# Editing a minibinder against a DegV family protein

The target is a DegV family protein with an EDD domain, from Coriobacteriales.

Target sequence: MFRIVCDTLSDFPKEWCEAHDVHLVAMHLRGKYKDELDVLGVHPADVYVDLAAKGILRLSQPSAAEFMEVFNQLIDQSDDPIICITASSALVQVFDNAVAAAREVKKRCQVAVIDSKLVSAGEAMVVADLVHARQVGMSFEEAIEHVQQLIPRVTVLFITPPGAALYNHTRSNPLKRLRTIVDGWTGSYGFVAMDGRGHLTRVGHHGDQRLLAGRIARLMSLDAQREGPLRYIEVSVGFPRNLSILEKPLDTNEFTSTRSTVINASGSVAVALGLGAMGIAYAPVRYLVHESSETDPLKDLESLEREGLVAHADDNL

Starting binder sequence: MDYFDDDDIDEFFALLSIFLSDSEKGKKLIERLKEKKDEDKEVYKERFKRILKVLGDDDDDDD

Predicted structure:
Amino acid sequence: MFRIVCDTLSDFPKEWCEAHDVHLVAMHLRGKYKDELDVLGVHPADVYVDLAAKGILRLSQPSAAEFMEVFNQLIDQSDDPIICITASSALVQVFDNAVAAAREVKKRCQVAVIDSKLVSAGEAMVVADLVHARQVGMSFEEAIEHVQQLIPRVTVLFITPPGAALYNHTRSNPLKRLRTIVDGWTGSYGFVAMDGRGHLTRVGHHGDQRLLAGRIARLMSLDAQREGPLRYIEVSVGFPRNLSILEKPLDTNEFTSTRSTVINASGSVAVALGLGAMGIAYAPVRYLVHESSETDPLKDLESLEREGLVAHADDNL
Amino acid sequence: MDYFDDDDIDEFFALLSIFLSDSEKGKKLIERLKEKKDEDKEVYKERFKRILKVLGDDDDDDD
């Protein structure tokens, strides 16, 4: 059975990863923090508090040595091959560092590093479907081919808060250009999409989030008409109750879609998109592993995340 | 601006050939993935066109 590694830009809580045998390599949070591991060290809820207090946070990617540490731990346990999914190489240098680590262990273990060209809920959809592929018994080569056919079918969209100040945090990434979305209007929400090269691209704006959500539902309806029923993941940066804005037009539309889960963004995604951002990733079901509700690896994500938050609160007492 | 000109080349496929070893299964997989590369580019282009049409600042489709 192949093993799965991904970075923390996938937004997965560590508890879900532990439950599903997914191994995380963390982004680093700096600035207000000296150097903290996103997800594995500092909990995303603490990052939201710091952002609300206007703390200055910066991101840096995990090193090749950090990927190599995780690969070596897995190789010490088994000769089974490794599939490593990374966030878009156009956003951060995570992919290049994972590749460098994979080269160092090549003689001991097969490690396939896959640039998802996605982030957040989009990367999460790919990783979750890779977990599902393993559950149904796909081989290492079959799972790689499956993920590669899925990736170009995943759509990722974000509604980002007004104000240029929140976007300036992401421009401090010196190793990759993260497109900073500068909203020139303090009253305008931004539309952000992943383009075909894996860049986050501002495609529009509006003062009313409800109109933006309605247009997202229209896009999903058109995609479902062409390719059949959709599955989707929603993501929230600090305000999960705001996801009702996205859900309302989805509930009243004439197409078939199913929500796999809601994810609370990692600290790194929160720094990159801003507190109050929300998003959706979706793909036609036909490109996903054939599933029943009992085999869906995302089915337990919300409950595992809730358990982790309770444990975090207890540790702070 | 052309959002599709800068496909990172075959860096990804070159890396797969390094990591899949010299096995015949790995070589065949790489060949199948290479054959799908142009199809994937069209998928990305068509999707982003739809995104811009529905979500972009220009809401009017005057044809």

All structures and outcomes described here come from computer predictions, and none has been measured.

## Phe48 to Ile

The interaction made by the Phe48 to Ile mutant is predicted to lose strength against the parent sequence, initially the starting binder. In the binder's second helix, Phe48 covers target Met194, Asp195 and Val203, whereas isoleucine reaches only Asp195. The shorter, branched side chain probably underfills this patch, and the edit is dropped.

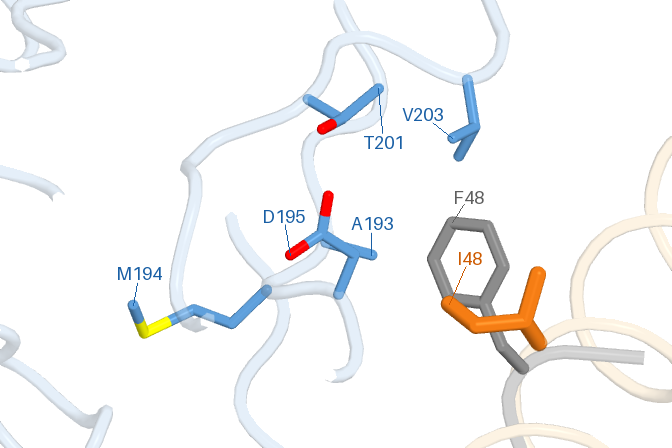
Phe48 to Ile beside target Met194, Asp195 and Val203, with the old side chain gray, the new one orange and target residues blue. Here and below, any dashes link polar atoms that lie close in one sampled model; the text goes by what most predictions agree on, which may be fewer bonds.

## Arg32 to Asp and Arg50 to Ala

Once Arg32 to Asp and Arg50 to Ala are introduced, the predicted interaction weakens sharply. These second-helix arginines form salt bridges with target Glu145 and Asp223, respectively. The mutant cannot be placed reliably on the target, so its contacts are unknown. Losing the bridges, and possibly facing Glu145 with another acid, could explain the result. Both edits are discarded.

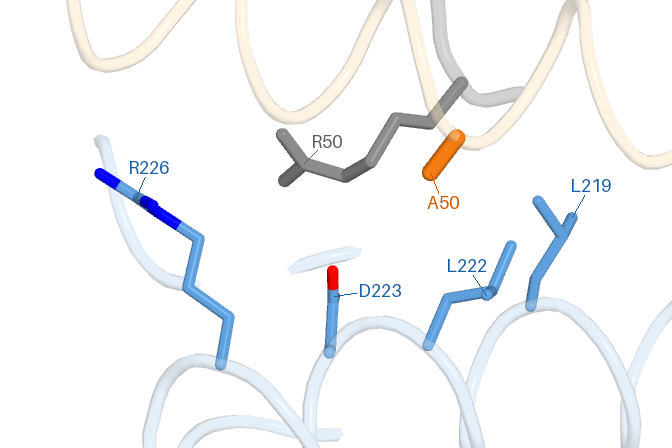
Arg50 to Ala, with target Leu219, Leu222, Asp223 and Arg226.

## Ile18 to Met and Arg32 to Tyr

Assuming the binder acquires Ile18 to Met and Arg32 to Tyr, the complex is expected to be less stable. In the first helix, Ile18 only grazes target Lys106, while methionine rests against target Arg103. Tyr32 still meets target Glu145 but cannot form a salt bridge. The binder also shifts, breaking its Glu39 bridge to target Arg153. Lost charge pairing may be responsible, and neither edit is kept.

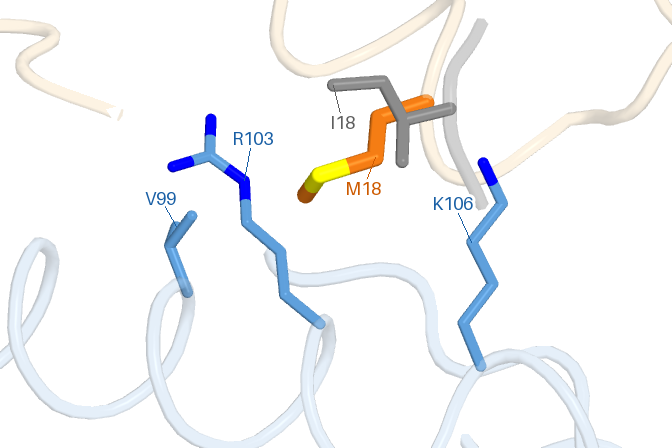
Ile18 to Met, with target Val99, Arg103 and Lys106.

## Glu11 to Leu and Phe48 to Tyr

The mutant combining Glu11 to Leu and Phe48 to Tyr roughly keeps the predicted strength of the parent sequence. Glu11 merely brushes target Phe95, and leucine finds no lasting partner. Although the binder shifts, Tyr48 retains target Asp195 and Val203. Set beside the isoleucine result, this suggests that an aromatic ring suits position 48. The parent sequence stands.

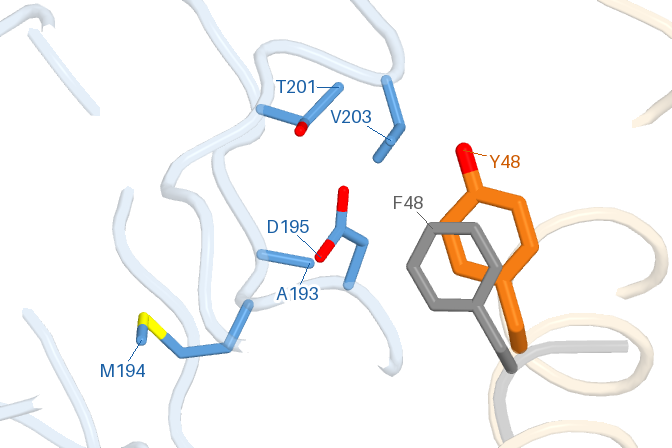
Phe48 to Tyr, with target Met194, Asp195 and Val203.

## Phe12 to Asp and Asp60 to Phe

With Phe12 to Asp and Asp60 to Phe in place, the modelled interaction strengthens. Neither original residue holds a stable contact. Asp12, in the first helix, now forms a salt bridge with target Lys117, despite the like charge of target Asp115 nearby. Phe60, in the third helix, lies against target Arg215, whose side chain offers a broad surface for a ring. Either edit could supply the gain, and this mutant becomes the parent sequence.

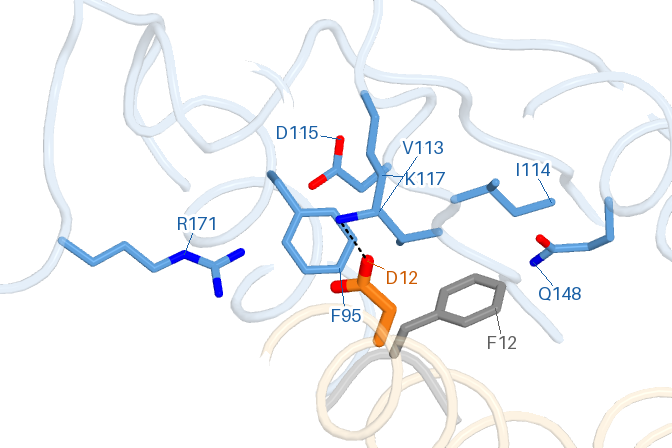
Phe12 to Asp, with target Asp115 and Lys117.

## Asp58 to Thr and Phe60 to Arg

If the binder takes on Asp58 to Thr and Phe60 to Arg, the complex is predicted to be about as stable as before. Previously unengaged, position 58 now touches target Phe191, Leu211 and Arg215 and hydrogen bonds to the backbone of target His205. Arg60 gives up the ring's contact with Arg215. Gain and loss may cancel, and neither edit is adopted.

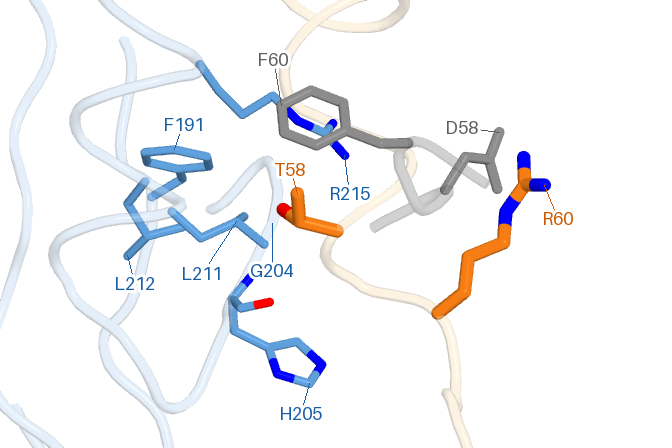
Asp58 to Thr and Phe60 to Arg near target Phe191, His205, Leu211 and Arg215, with the old binder overlaid on the new pose.

## Lys36 to Gly and Asp57 to Ala

The mutant with Lys36 to Gly and Asp57 to Ala binds less strongly than the parent sequence in the prediction. Position 36 has no persistent partner in either form. The loop residue Asp57 touches target Gly204 and hydrogen bonds to the backbones of target Val203 and His205. Alanine loses all of this, and the binder moves. Glycine may also loosen the second helix, so the cause is uncertain. Both edits are dropped.

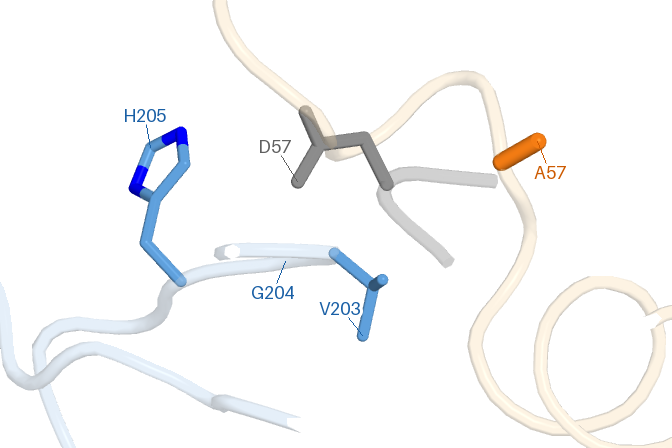
Asp57 to Ala, with target Val203, Gly204 and His205.

## Asp2 to Glu and Leu29 to Asn

After Asp2 to Glu and Leu29 to Asn are introduced, the computed interaction weakens. Position 2 loses a backbone hydrogen bond to target Arg197. Leu29 sits against Glu141, Ile144 and Glu145 on a target helix, while asparagine only skims Glu141. The binder shifts, and its Asp12 parts from target Lys117. A small polar group is plausibly a poor substitute for leucine here, though the edits are not separated. Neither is retained.

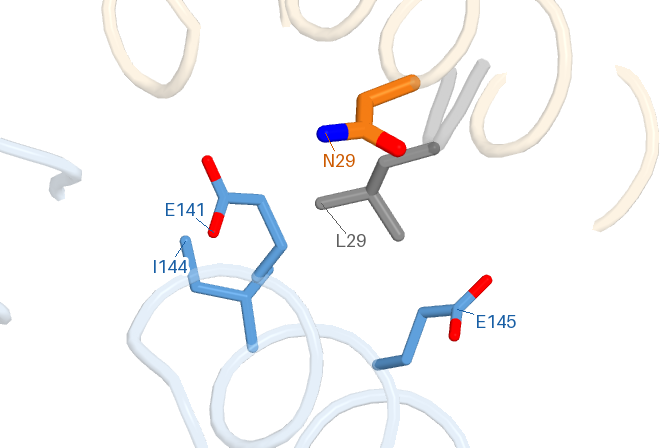
Leu29 to Asn, with target Glu141, Ile144 and Glu145.

## Asp57 to Ser

Should the binder acquire Asp57 to Ser, the expected stability of the complex stays about the same. Serine gives up the bonds to target Val203 and His205 and makes only glancing contact with target Arg215. Meanwhile, binder Val54 gains a backbone hydrogen bond to Arg215. The contacts of Asp57 therefore look dispensable, and their loss alone is unlikely to explain the earlier mutant containing Ala57. The parent sequence is unchanged.

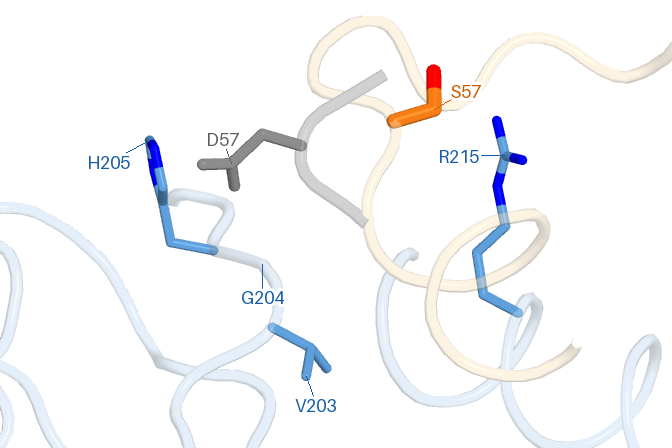
Asp57 to Ser, with target Val203, Gly204, His205 and Arg215.

## Leu55 to Gln

The interaction made by the Leu55 to Gln mutant is predicted to roughly match that of the parent sequence. Late in the second helix, Leu55 nestles among target Leu157, Phe191, Arg215, Ile216 and Leu219. Glutamine keeps Phe191 and Arg215 and adds hydrogen bonds to Arg215 and the target Val203 backbone. These bonds may repay the lost hydrophobic contact, but the edit is not carried forward.

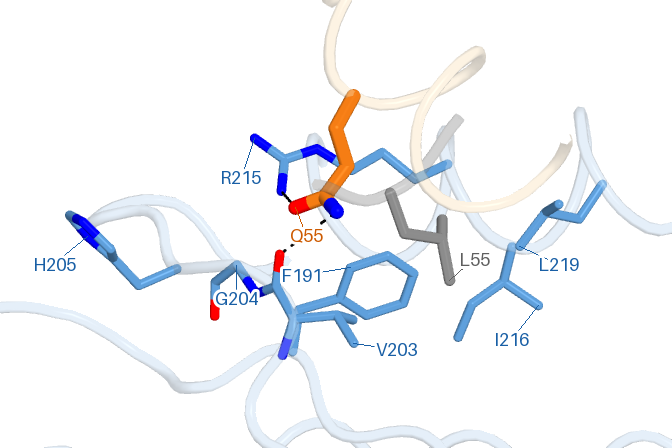
Leu55 to Gln, with target Phe191, Val203, Arg215, Ile216 and Leu219.

## Arg47 to Gly and Phe60 to Met

Once Arg47 to Gly and Phe60 to Met are introduced, the modelled interaction persists essentially unaltered. Glycine abandons the hydrogen bonds that Arg47 makes to the backbone of target Pro152 and Val154. Met60 only brushes target His205 and Arg215. Binder Ser21 gains a backbone hydrogen bond to target Gln110, but the contacts do not readily explain this tolerance. Neither edit is kept.

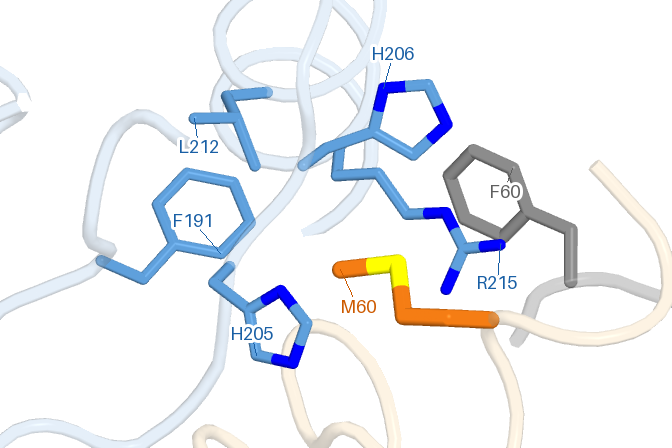
Phe60 to Met near target His205 and Arg215, with the old binder overlaid on the new pose.

## Arg32 to Ala and Leu55 to Phe

Assuming the binder acquires Arg32 to Ala and Leu55 to Phe, the complex is predicted to be less stable. Ala32 scarcely reaches target Glu145, and the salt bridge disappears. Phe55 keeps target Phe191 and Arg215 but loses Leu157, Ile216 and Leu219. Either change could be costly, and both are discarded.

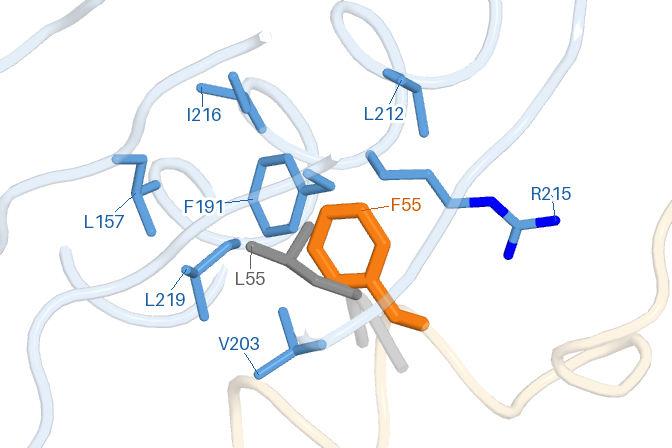
Leu55 to Phe, with target Leu157, Phe191, Arg215, Ile216 and Leu219.

## Tyr44 to Phe and Leu55 to Phe

The mutant pairing Tyr44 to Phe with Leu55 to Phe loses predicted strength against the parent sequence. Phe44 preserves the tyrosine's contacts with target Pro152 and Gly196. Phe55 again misses target Leu157 and Leu219. Suspicion falls on this bulky ring, which may fit less well than the slimmer leucine or glutamine, although it is never tested alone. The parent sequence stands.

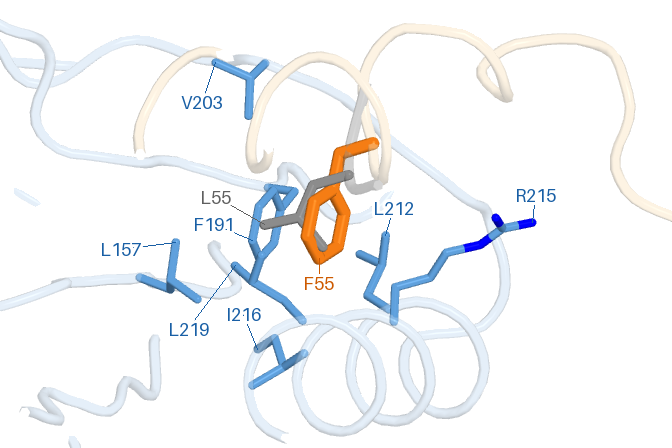
Leu55 to Phe, with target Leu157, Phe191, Arg215, Ile216 and Leu219.

## Asp12 to Leu and Leu16 to Thr

With Asp12 to Leu and Leu16 to Thr introduced, the computed interaction weakens. Leu12 trades the salt bridge to target Lys117 for contact with target Gly196 and Arg197. Leu16 has only faint contacts, whereas threonine meets target Ile114 and hydrogen bonds to target Gln148. Binder Phe60 also leaves target Arg215. The new contacts apparently fail to cover the losses, and both edits are dropped.

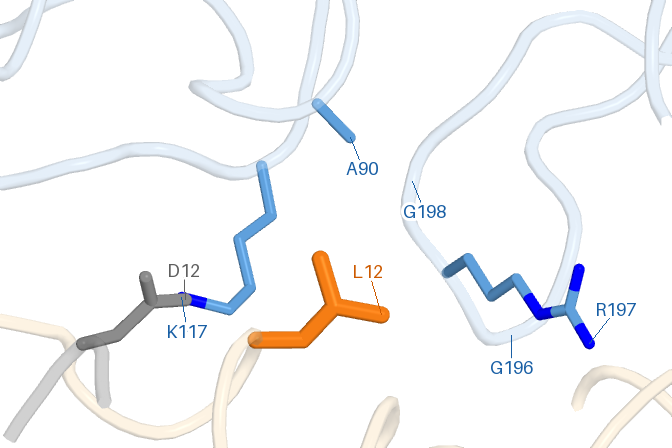
Asp12 to Leu near target Lys117, Gly196 and Arg197, with the old binder overlaid on the new pose.

## Leu15 to Ile and Asp40 to Phe

If the binder takes on Leu15 to Ile and Asp40 to Phe, the complex is expected to be more stable. Ile15 keeps target Phe95 and also reaches target Val99. In the second helix, Phe40 gives up a salt bridge to target Arg153 and lies across target Gln149 and Pro152. Broader nonpolar contact at either site may outweigh the lost bridge. This mutant becomes the parent sequence.

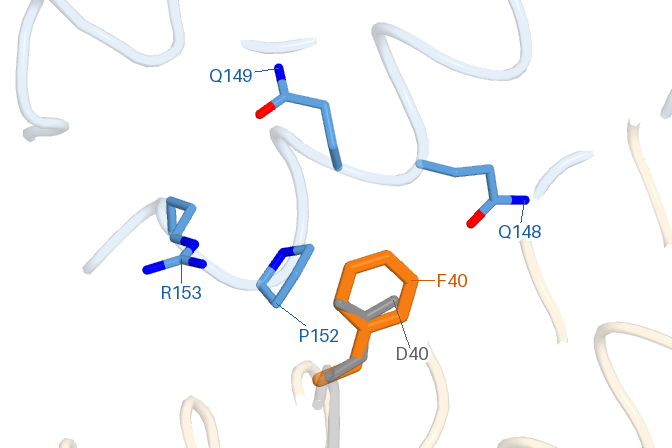
Asp40 to Phe, with target Gln149, Pro152 and Arg153.

## Phe19 to Leu

The interaction made by the Phe19 to Leu mutant is predicted to gain strength over the parent sequence. Phe19 touches Val99, Ala102 and Arg103 on a target helix. Leucine keeps Ala102 and Arg103 but exchanges Val99 for Val113 on a target strand, suggesting that it settles better between helix and strand. Binder Ser21 also gains a hydrogen bond to target Lys106, and binder Lys36 a salt bridge to target Glu145. The edit is kept.

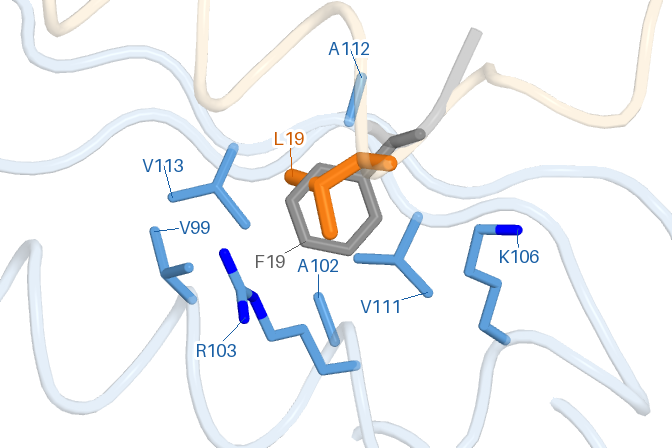
Phe19 to Leu, with target Val99, Ala102, Arg103 and Val113.

## The resulting design

The best design carries Phe12 to Asp, Leu15 to Ile, Phe19 to Leu, Asp40 to Phe and Asp60 to Phe. Its interface is modelled with confidence, and its predicted binding is far better than that of the starting binder.

Final binder sequence: MDYFDDDDIDEDFAILSILLSDSEKGKKLIERLKEKKDEFKEVYKERFKRILKVLGDDDFDDD

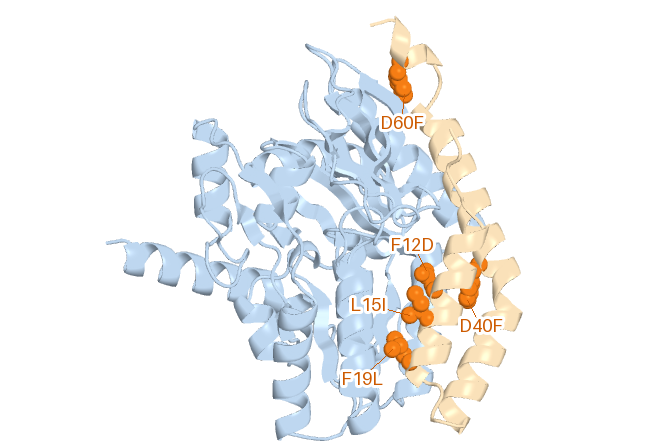
The final complex, with the target pale blue, the binder pale orange and side chains that differ from the start as orange spheres.

## What this target wants from a binder

Along the binder's first helix, the predictions favor leucine over phenylalanine at position 19, facing target Ala102, Arg103 and Val113. Edits made in pairs also support Ile15 against target Phe95 and Val99, and an acid at position 12 beside target Lys117.

Along the second helix, they favor an aromatic ring at position 48 over target Asp195 and Val203. With less certainty, they support Leu29 against target Ile144, Phe40 against target Pro152, and Arg32 paired with target Glu145. Every mutant lacking Arg32 fares worse, though each carries another edit. Arg50, bridging to target Asp223, is prudent to keep. Position 55, beside target Phe191 and Arg215, accepts leucine or glutamine, while positions 47, 57 and 60 appear more forgiving.

The predictions argue against isoleucine at position 48 and, more tentatively, against phenylalanine at 55, a small polar residue at 29 and removing both arginines at 32 and 50.